# Nanobody substitutions against UPF0102 protein DB32_004213

The target is UPF0102 protein DB32_004213: MLAMRTRAETGSEAEALVAAKLASQGFAILGRNVRVGRLELDVIARRGSMIVVCEVRARSSARIAEPVESIDRAKIARIRRATAQWLTTAGLGGVSVRFDAASVVFDQDPPRIEYYEEAF

The starting nanobody, numbered sequentially along its chain: QVQLQESGGGLVQAGGSLRLSCVASGRISSSDIMVWFRQAPGKERKFVAAIVRSYTEYAESVKGRFTISRDNAKNTVHLQMNSLKPEDTAVYYCHSFSVVTNKTYWGKGTQVTVSS

In silico complex, binder last:
Amino acid sequence: MLAMRTRAETGSEAEALVAAKLASQGFAILGRNVRVGRLELDVIARRGSMIVVCEVRARSSARIAEPVESIDRAKIARIRRATAQWLTTAGLGGVSVRFDAASVVFDQDPPRIEYYEEAF
Amino acid sequence: QVQLQESGGGLVQAGGSLRLSCVASGRISSSDIMVWFRQAPGKERKFVAAIVRSYTEYAESVKGRFTISRDNAKNTVHLQMNSLKPEDTAVYYCHSFSVVTNKTYWGKGTQVTVSS
């Protein structure tokens, strides 16, 4: 039953769902799985002068309460630096950046999205 | 490389219907997000509807009147617009992010004008 979905498929679907949620809030989708050096930025979106970079986690179940996992500080620093590099390469000036996180739980249809603005 | 082309816009009386199409040329996947936005003169571009895989999202102002759908065989996304209102008057843009090319794309837009 639950073994039908691979980790890669779940991760790809989670990112797609988060992108759709951001689009529903008026953001144009600028990137998914954007490689900057060795780091991949999960979802990048823009509304007006605001750029959102959203880290996405896929979870297969939430029936048992688990501690909310935080993104470690070293990864946060890399994400922020990768974002700055990406903005330079894309020629995007005059923007503000918001770093969000989302957890997509595949325990129902449609999956639940737990979305955290300014998560880091 | 992907190119998006909208069609199906026009002039229609309030209460009428239109069906917009967005045809993608090039490599697209069912995992690509396809979005309709609309923009009235002098206003910000606003979300209308999105589809990715089997999931759809709608702006509250169009729920129950508009239906987004995808025809993967024809690389086409449709927006069926029923019970049109003058407030729906705008240029409608097709937007996508392609997981194959890792790039974002916009169509040039199609005008929808709803007269009272």

All structures and outcomes here are computed predictions, untested by experiment.

## V52I

The sequence containing V52I is predicted to bind far more loosely than the starting design, which remains the incumbent. In CDR2, V52 rests against the target's helical A16. Isoleucine adds just one carbon, yet the mutant has no reliable binding pose, suggesting little room to spare.

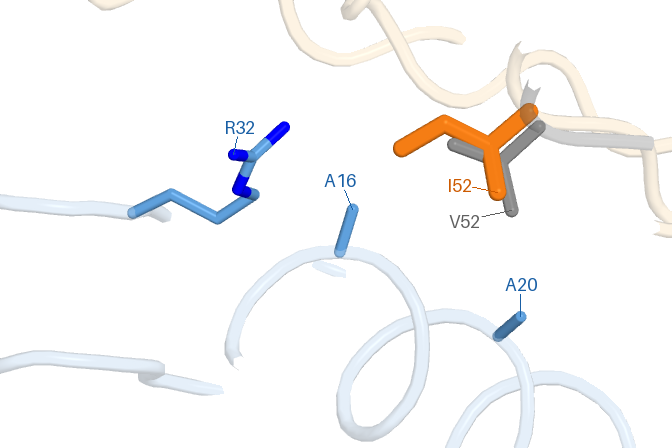
V52I with the old side chain in gray, the new one in orange and target residues A16, A20 and R32 in blue. Dashes in these pictures mark polar contacts in a single prediction; the text counts only contacts that most of the models share.

## N102L

Predicted affinity after N102L stands far below the incumbent's. N102, in CDR3, only grazes target R32 and V34, but with leucine the nanobody cannot be confidently placed. A greasy side chain may suit the neighboring arginine poorly, though such faint contacts hardly explain so large a loss.

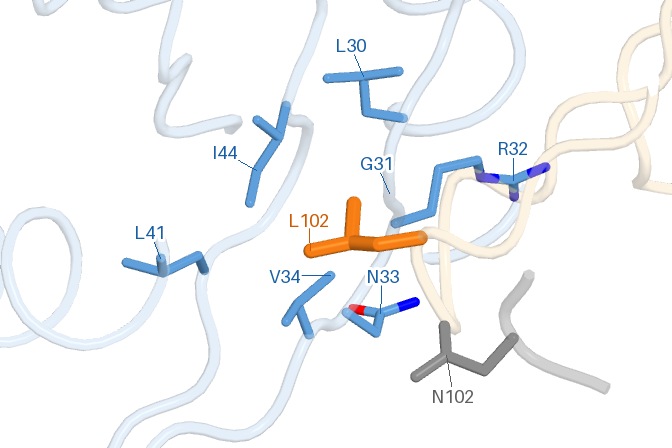
N102L overlaid on the earlier design's pose, near target R32, N33 and V34.

## F97R

From what the model says, F97R likely diminishes binding. The CDR3 phenylalanine lies across the target strand from I29 to R32, while the arginine mutant finds no convincing pose. Burying a charge against target I29 and L30 is probably costly.

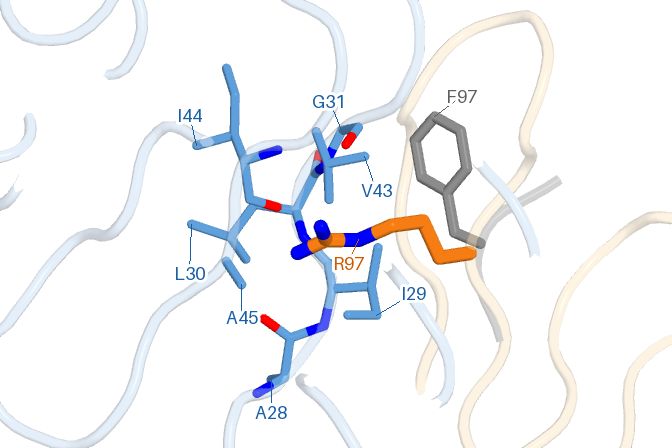
F97R overlaid on the earlier design's pose, near target I29, L30 and G31.

## E57Y

The mutant carrying E57Y is predicted to bind more tightly and becomes the incumbent. In CDR2, glutamate hardly reaches target A20 and S24, whereas tyrosine settles against A20. The binder's Y55 also gains a hydrogen bond to target D109. An aromatic ring plausibly covers alanine's methyl group better than a carboxylate does.

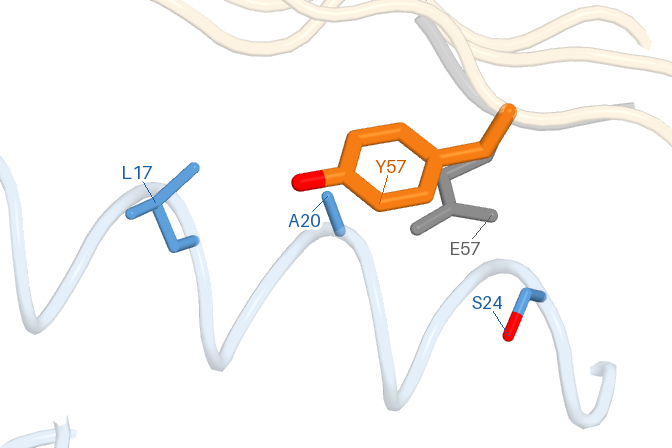
E57Y with target L17, A20 and S24.

## H95Y

Modelled affinity after H95Y falls below the incumbent's. Both side chains at this CDR3 position touch target A28 and hydrogen-bond to the I29 backbone, so the trouble may lie elsewhere. The binder's N102 gains a bond to the backbone of target R32, but S31 loses its bond to that residue, V35 leaves target A23, and F97 leaves target L30. The larger ring seems to nudge the interface out of place.

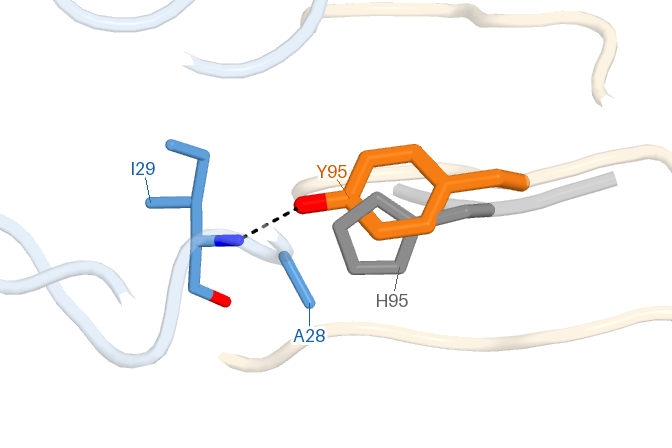
H95Y with target A28 and I29.

## S31E and H95W

According to the model, S31E and H95W together likely diminish binding sharply. In the incumbent, the S31 backbone bonds to target R32, and H95 holds target A28 and I29. The double mutant has no dependable pose. Tryptophan's bulk is a reasonable suspect, but its effect cannot be separated from the glutamate's.

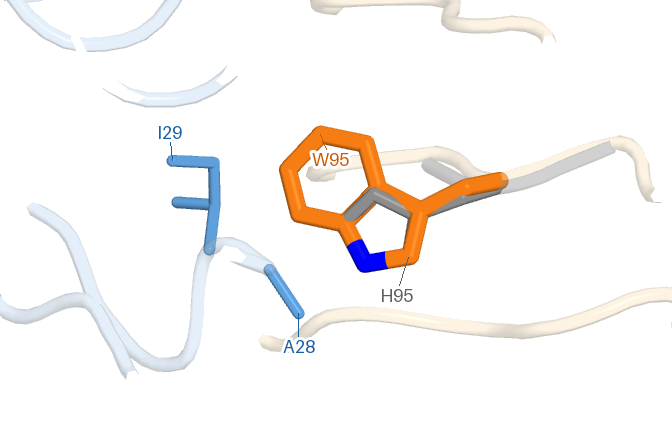
H95W overlaid on the earlier design's pose, beside target A28 and I29.

## I33Y and V52F

The sequence containing I33Y and V52F is expected to bind far more loosely. I33, in CDR1, sits on target A19 and A20, while V52 now just brushes target A16, L17 and A20. With both enlarged, no clear pose emerges. Two rings may overcrowd this helix face, though neither can be blamed alone.

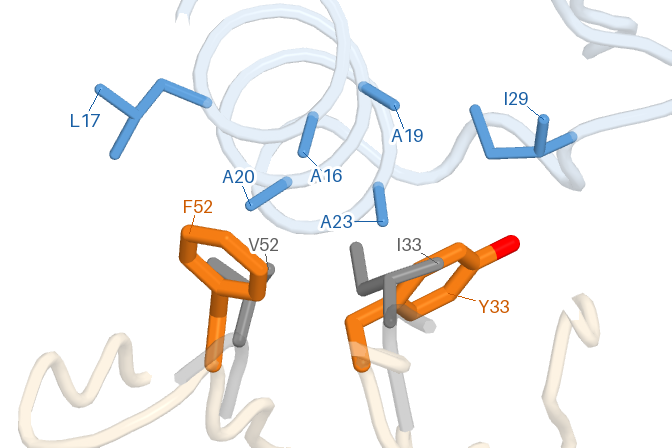
I33Y and V52F with target A16, L17, A19 and A20.

## Y55I

Computed affinity after Y55I lies far below the incumbent's. Y55, in CDR2, nestles against target L17, P110 and P111 while hydrogen-bonding to E13 and D109. The mutant cannot be placed reliably, perhaps because isoleucine has neither the reach nor a polar tip for those acids.

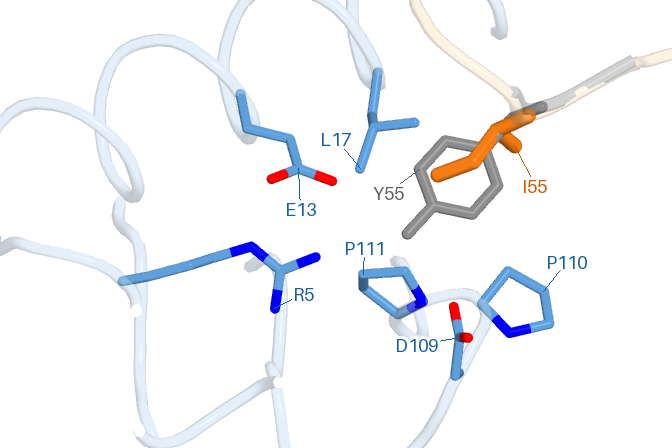
Y55I with target E13, L17, D109, P110 and P111.

## Y55R

The model suggests that Y55R likely has little effect on binding, so tyrosine stays. Arginine keeps the contact with target P110, gives up L17 and P111, and forms salt bridges with E13 and D109. Meanwhile, the binder's R53 loses its own bridge to E13, and H95 gains packing against target I29. The gains and losses appear to cancel.

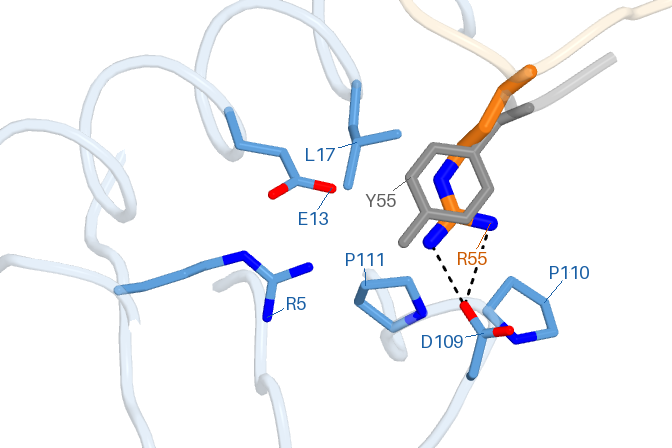
Y55R with target E13, L17, D109, P110 and P111.

## V99W

The mutant carrying V99W is predicted to bind more loosely. Valine in CDR3 leans on target R32, and tryptophan keeps that contact while also reaching S12 and N33. The contacts do not explain the decline, a reminder that touching more of the target need not help.

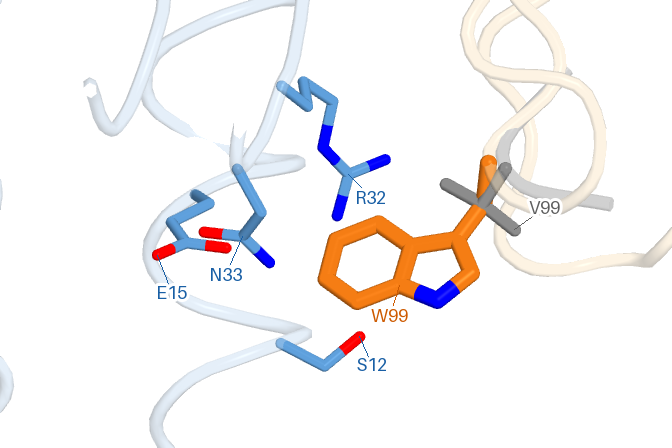
V99W with target S12, E15, R32 and N33.

## H95Q

Predicted affinity after H95Q stands below the incumbent's. Glutamine only skims target A28 and I29, losing histidine's packing and its hydrogen bond to the strand. New contacts from binder Y55 to target E13 and from binder N102 to the target's R32 backbone apparently do not compensate. A compact, rigid ring may position the bond better than a flexible amide.

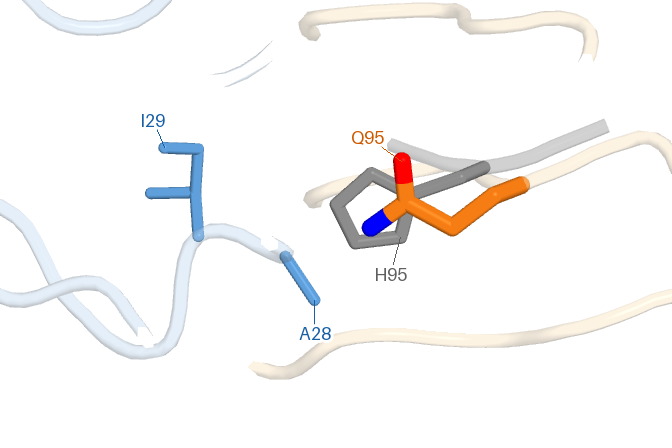
H95Q with target A28 and I29.

## S31A

From what the model says, S31A likely leaves binding about the same, and serine is retained. This CDR1 residue bonds to target R32 through its own backbone, and alanine does likewise. The serine hydroxyl therefore looks dispensable.

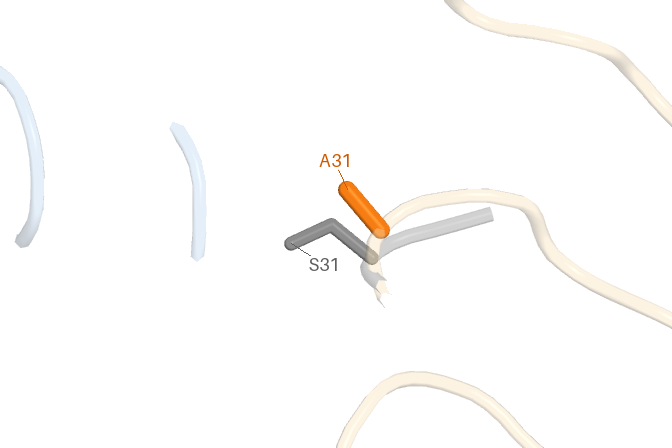
S31A, with no target residue close enough to be drawn.

## R53Y

The sequence containing R53Y is predicted to bind more tightly and becomes the incumbent. Arginine in CDR2 forms a salt bridge with target E13; tyrosine keeps the packing against E13 and extends it to A16. The binder's Y55 also loses its hydrogen bond to E13. Covering the helix with a ring seems to be worth more here than those polar links, for which water competes.

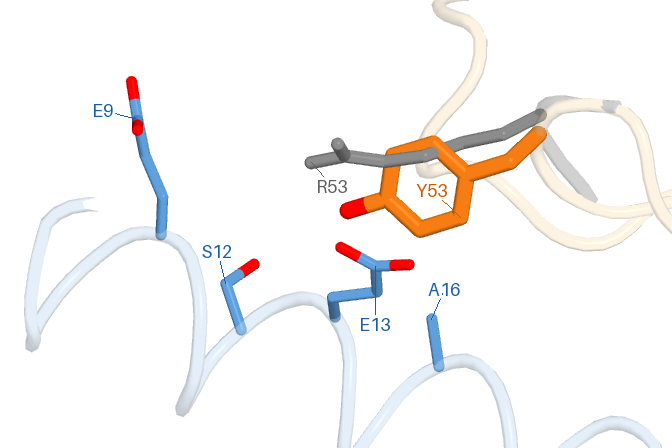
R53Y with target E9, S12, E13 and A16.

## Y55G

Modelled affinity after Y55G drops far below the incumbent's. Glycine has no side chain to replace tyrosine's packing against target L17, P110 and P111 or its bond to D109, and it makes no lasting contact. A new hydrogen bond from binder Y53 to target S12 appears to be poor compensation.

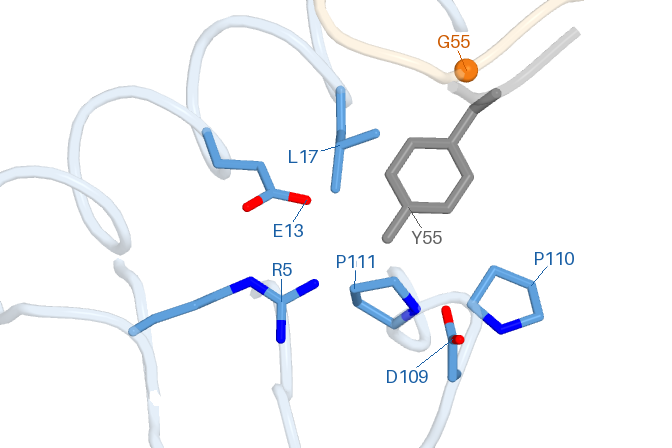
Y55G with target L17, D109, P110 and P111.

## S31G and F97L

According to the model, S31G and F97L together likely enhance binding, and both enter the incumbent. G31 loses the backbone bond to target R32 and only brushes A16. L97 keeps target I29 and R32 but releases L30 and G31 of that strand.

Elsewhere, binder I33 gains target A16, and N102 now presses against target R32 and hydrogen-bonds to it, while H95 loses its packing with target A28. The smaller residues may let the loops settle differently, although this mutant alone cannot divide the credit.

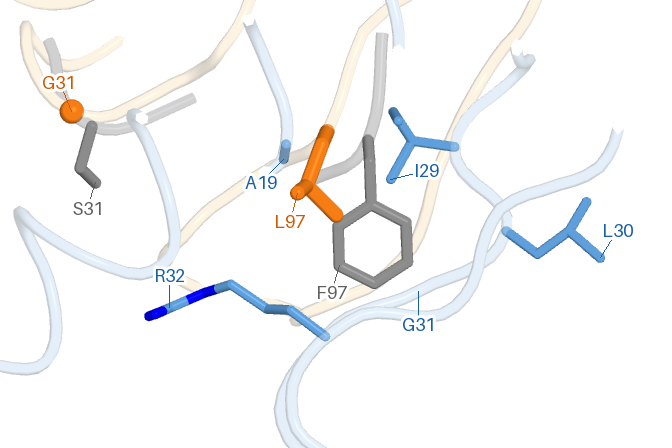
F97L and S31G with target A19, I29, L30, G31 and R32.

## N102Q

The mutant carrying N102Q is expected to bind about as tightly as the incumbent, which stays. The longer amide loses asparagine's bond to target R32 and merely skirts the target's G31, R32 and N33. Binder V99 also comes off R32. These losses do not explain the even result, but alongside the earlier N102L it hints that polarity matters more than one particular bond.

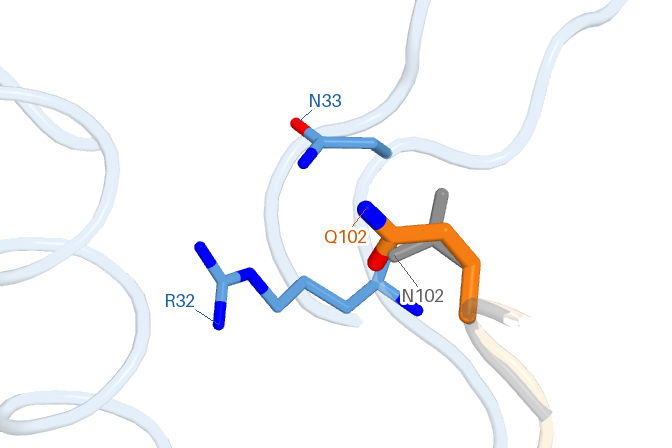
N102Q with target R32 and N33.

## L97F

Computed affinity after L97F stands below the incumbent's, so leucine stays. Phenylalanine recovers target L30 and G31, and the binder's own G31 regains the backbone bond to target R32. Binder I33 shifts from target A16 to I29, and Y53 picks up A16. However, target R32 loses both its packing with V99 and its hydrogen bond with N102.

This reversal isolates position 97: with glycine at 31, leucine is favored, possibly because it lets CDR3 engage R32 better. Whether the glycine itself helps remains unresolved.

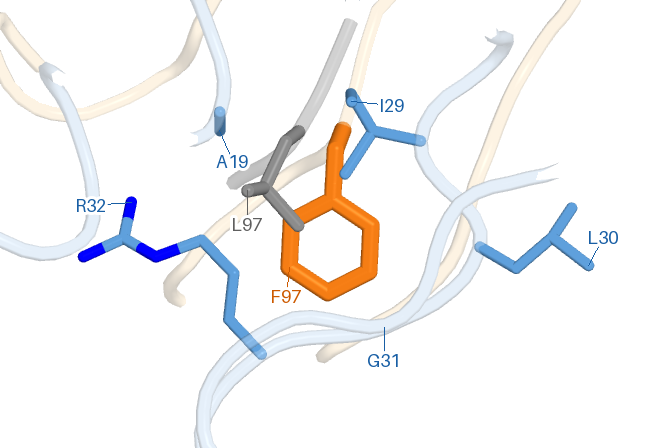
L97F with target A19, I29, L30, G31 and R32.

## The final design

The best design carries S31G, R53Y, E57Y and F97L. It has a confidently modelled interface and is predicted to bind far better than the starting nanobody.

Its sequence: QVQLQESGGGLVQAGGSLRLSCVASGRISSGDIMVWFRQAPGKERKFVAAIVYSYTYYAESVKGRFTISRDNAKNTVHLQMNSLKPEDTAVYYCHSLSVVTNKTYWGKGTQVTVSS

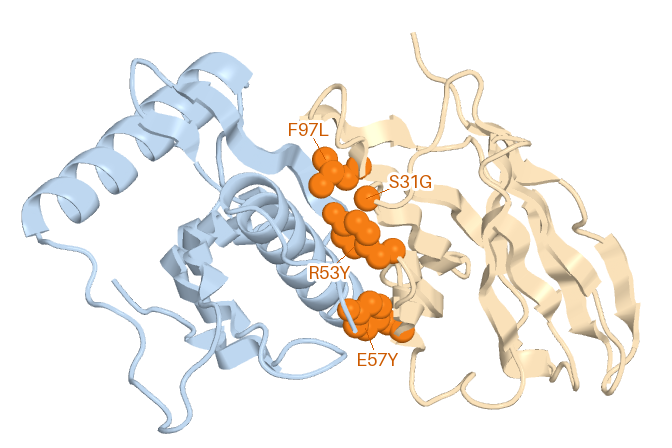
The final complex, with the target in pale blue, the binder in pale orange and the side chains that differ from the start as orange spheres.

## What this target wants from a binder

Along the target's alanine-rich helix, the predictions favor tyrosines at binder positions 53 and 57, covering E13 and A20. The binder's I33, V35 and F47 add nonpolar contacts on the same helix, while its F37 and W106 meet target G26 and A28. Extra bulk is disfavored at binder position 52, whether alone or paired with a ring at 33.

Near target D109 and P110, binder position 55 appears to need a long side chain with a hydrogen-bonding tip. Tyrosine serves, and arginine matches it in the one background tried, whereas isoleucine and glycine bring large predicted losses.

Along the target strand, the predictions favor histidine at 95, which joins binder T104 in bonding to the I29 backbone. Around target R32, they favor leucine at 97 (with glycine at 31), valine at 99 and an amide at 102. They argue against tyrosine or glutamine at 95, arginine at 97, tryptophan at 99 and leucine at 102. On this strand, a side chain's fit seems to matter more than how much it touches.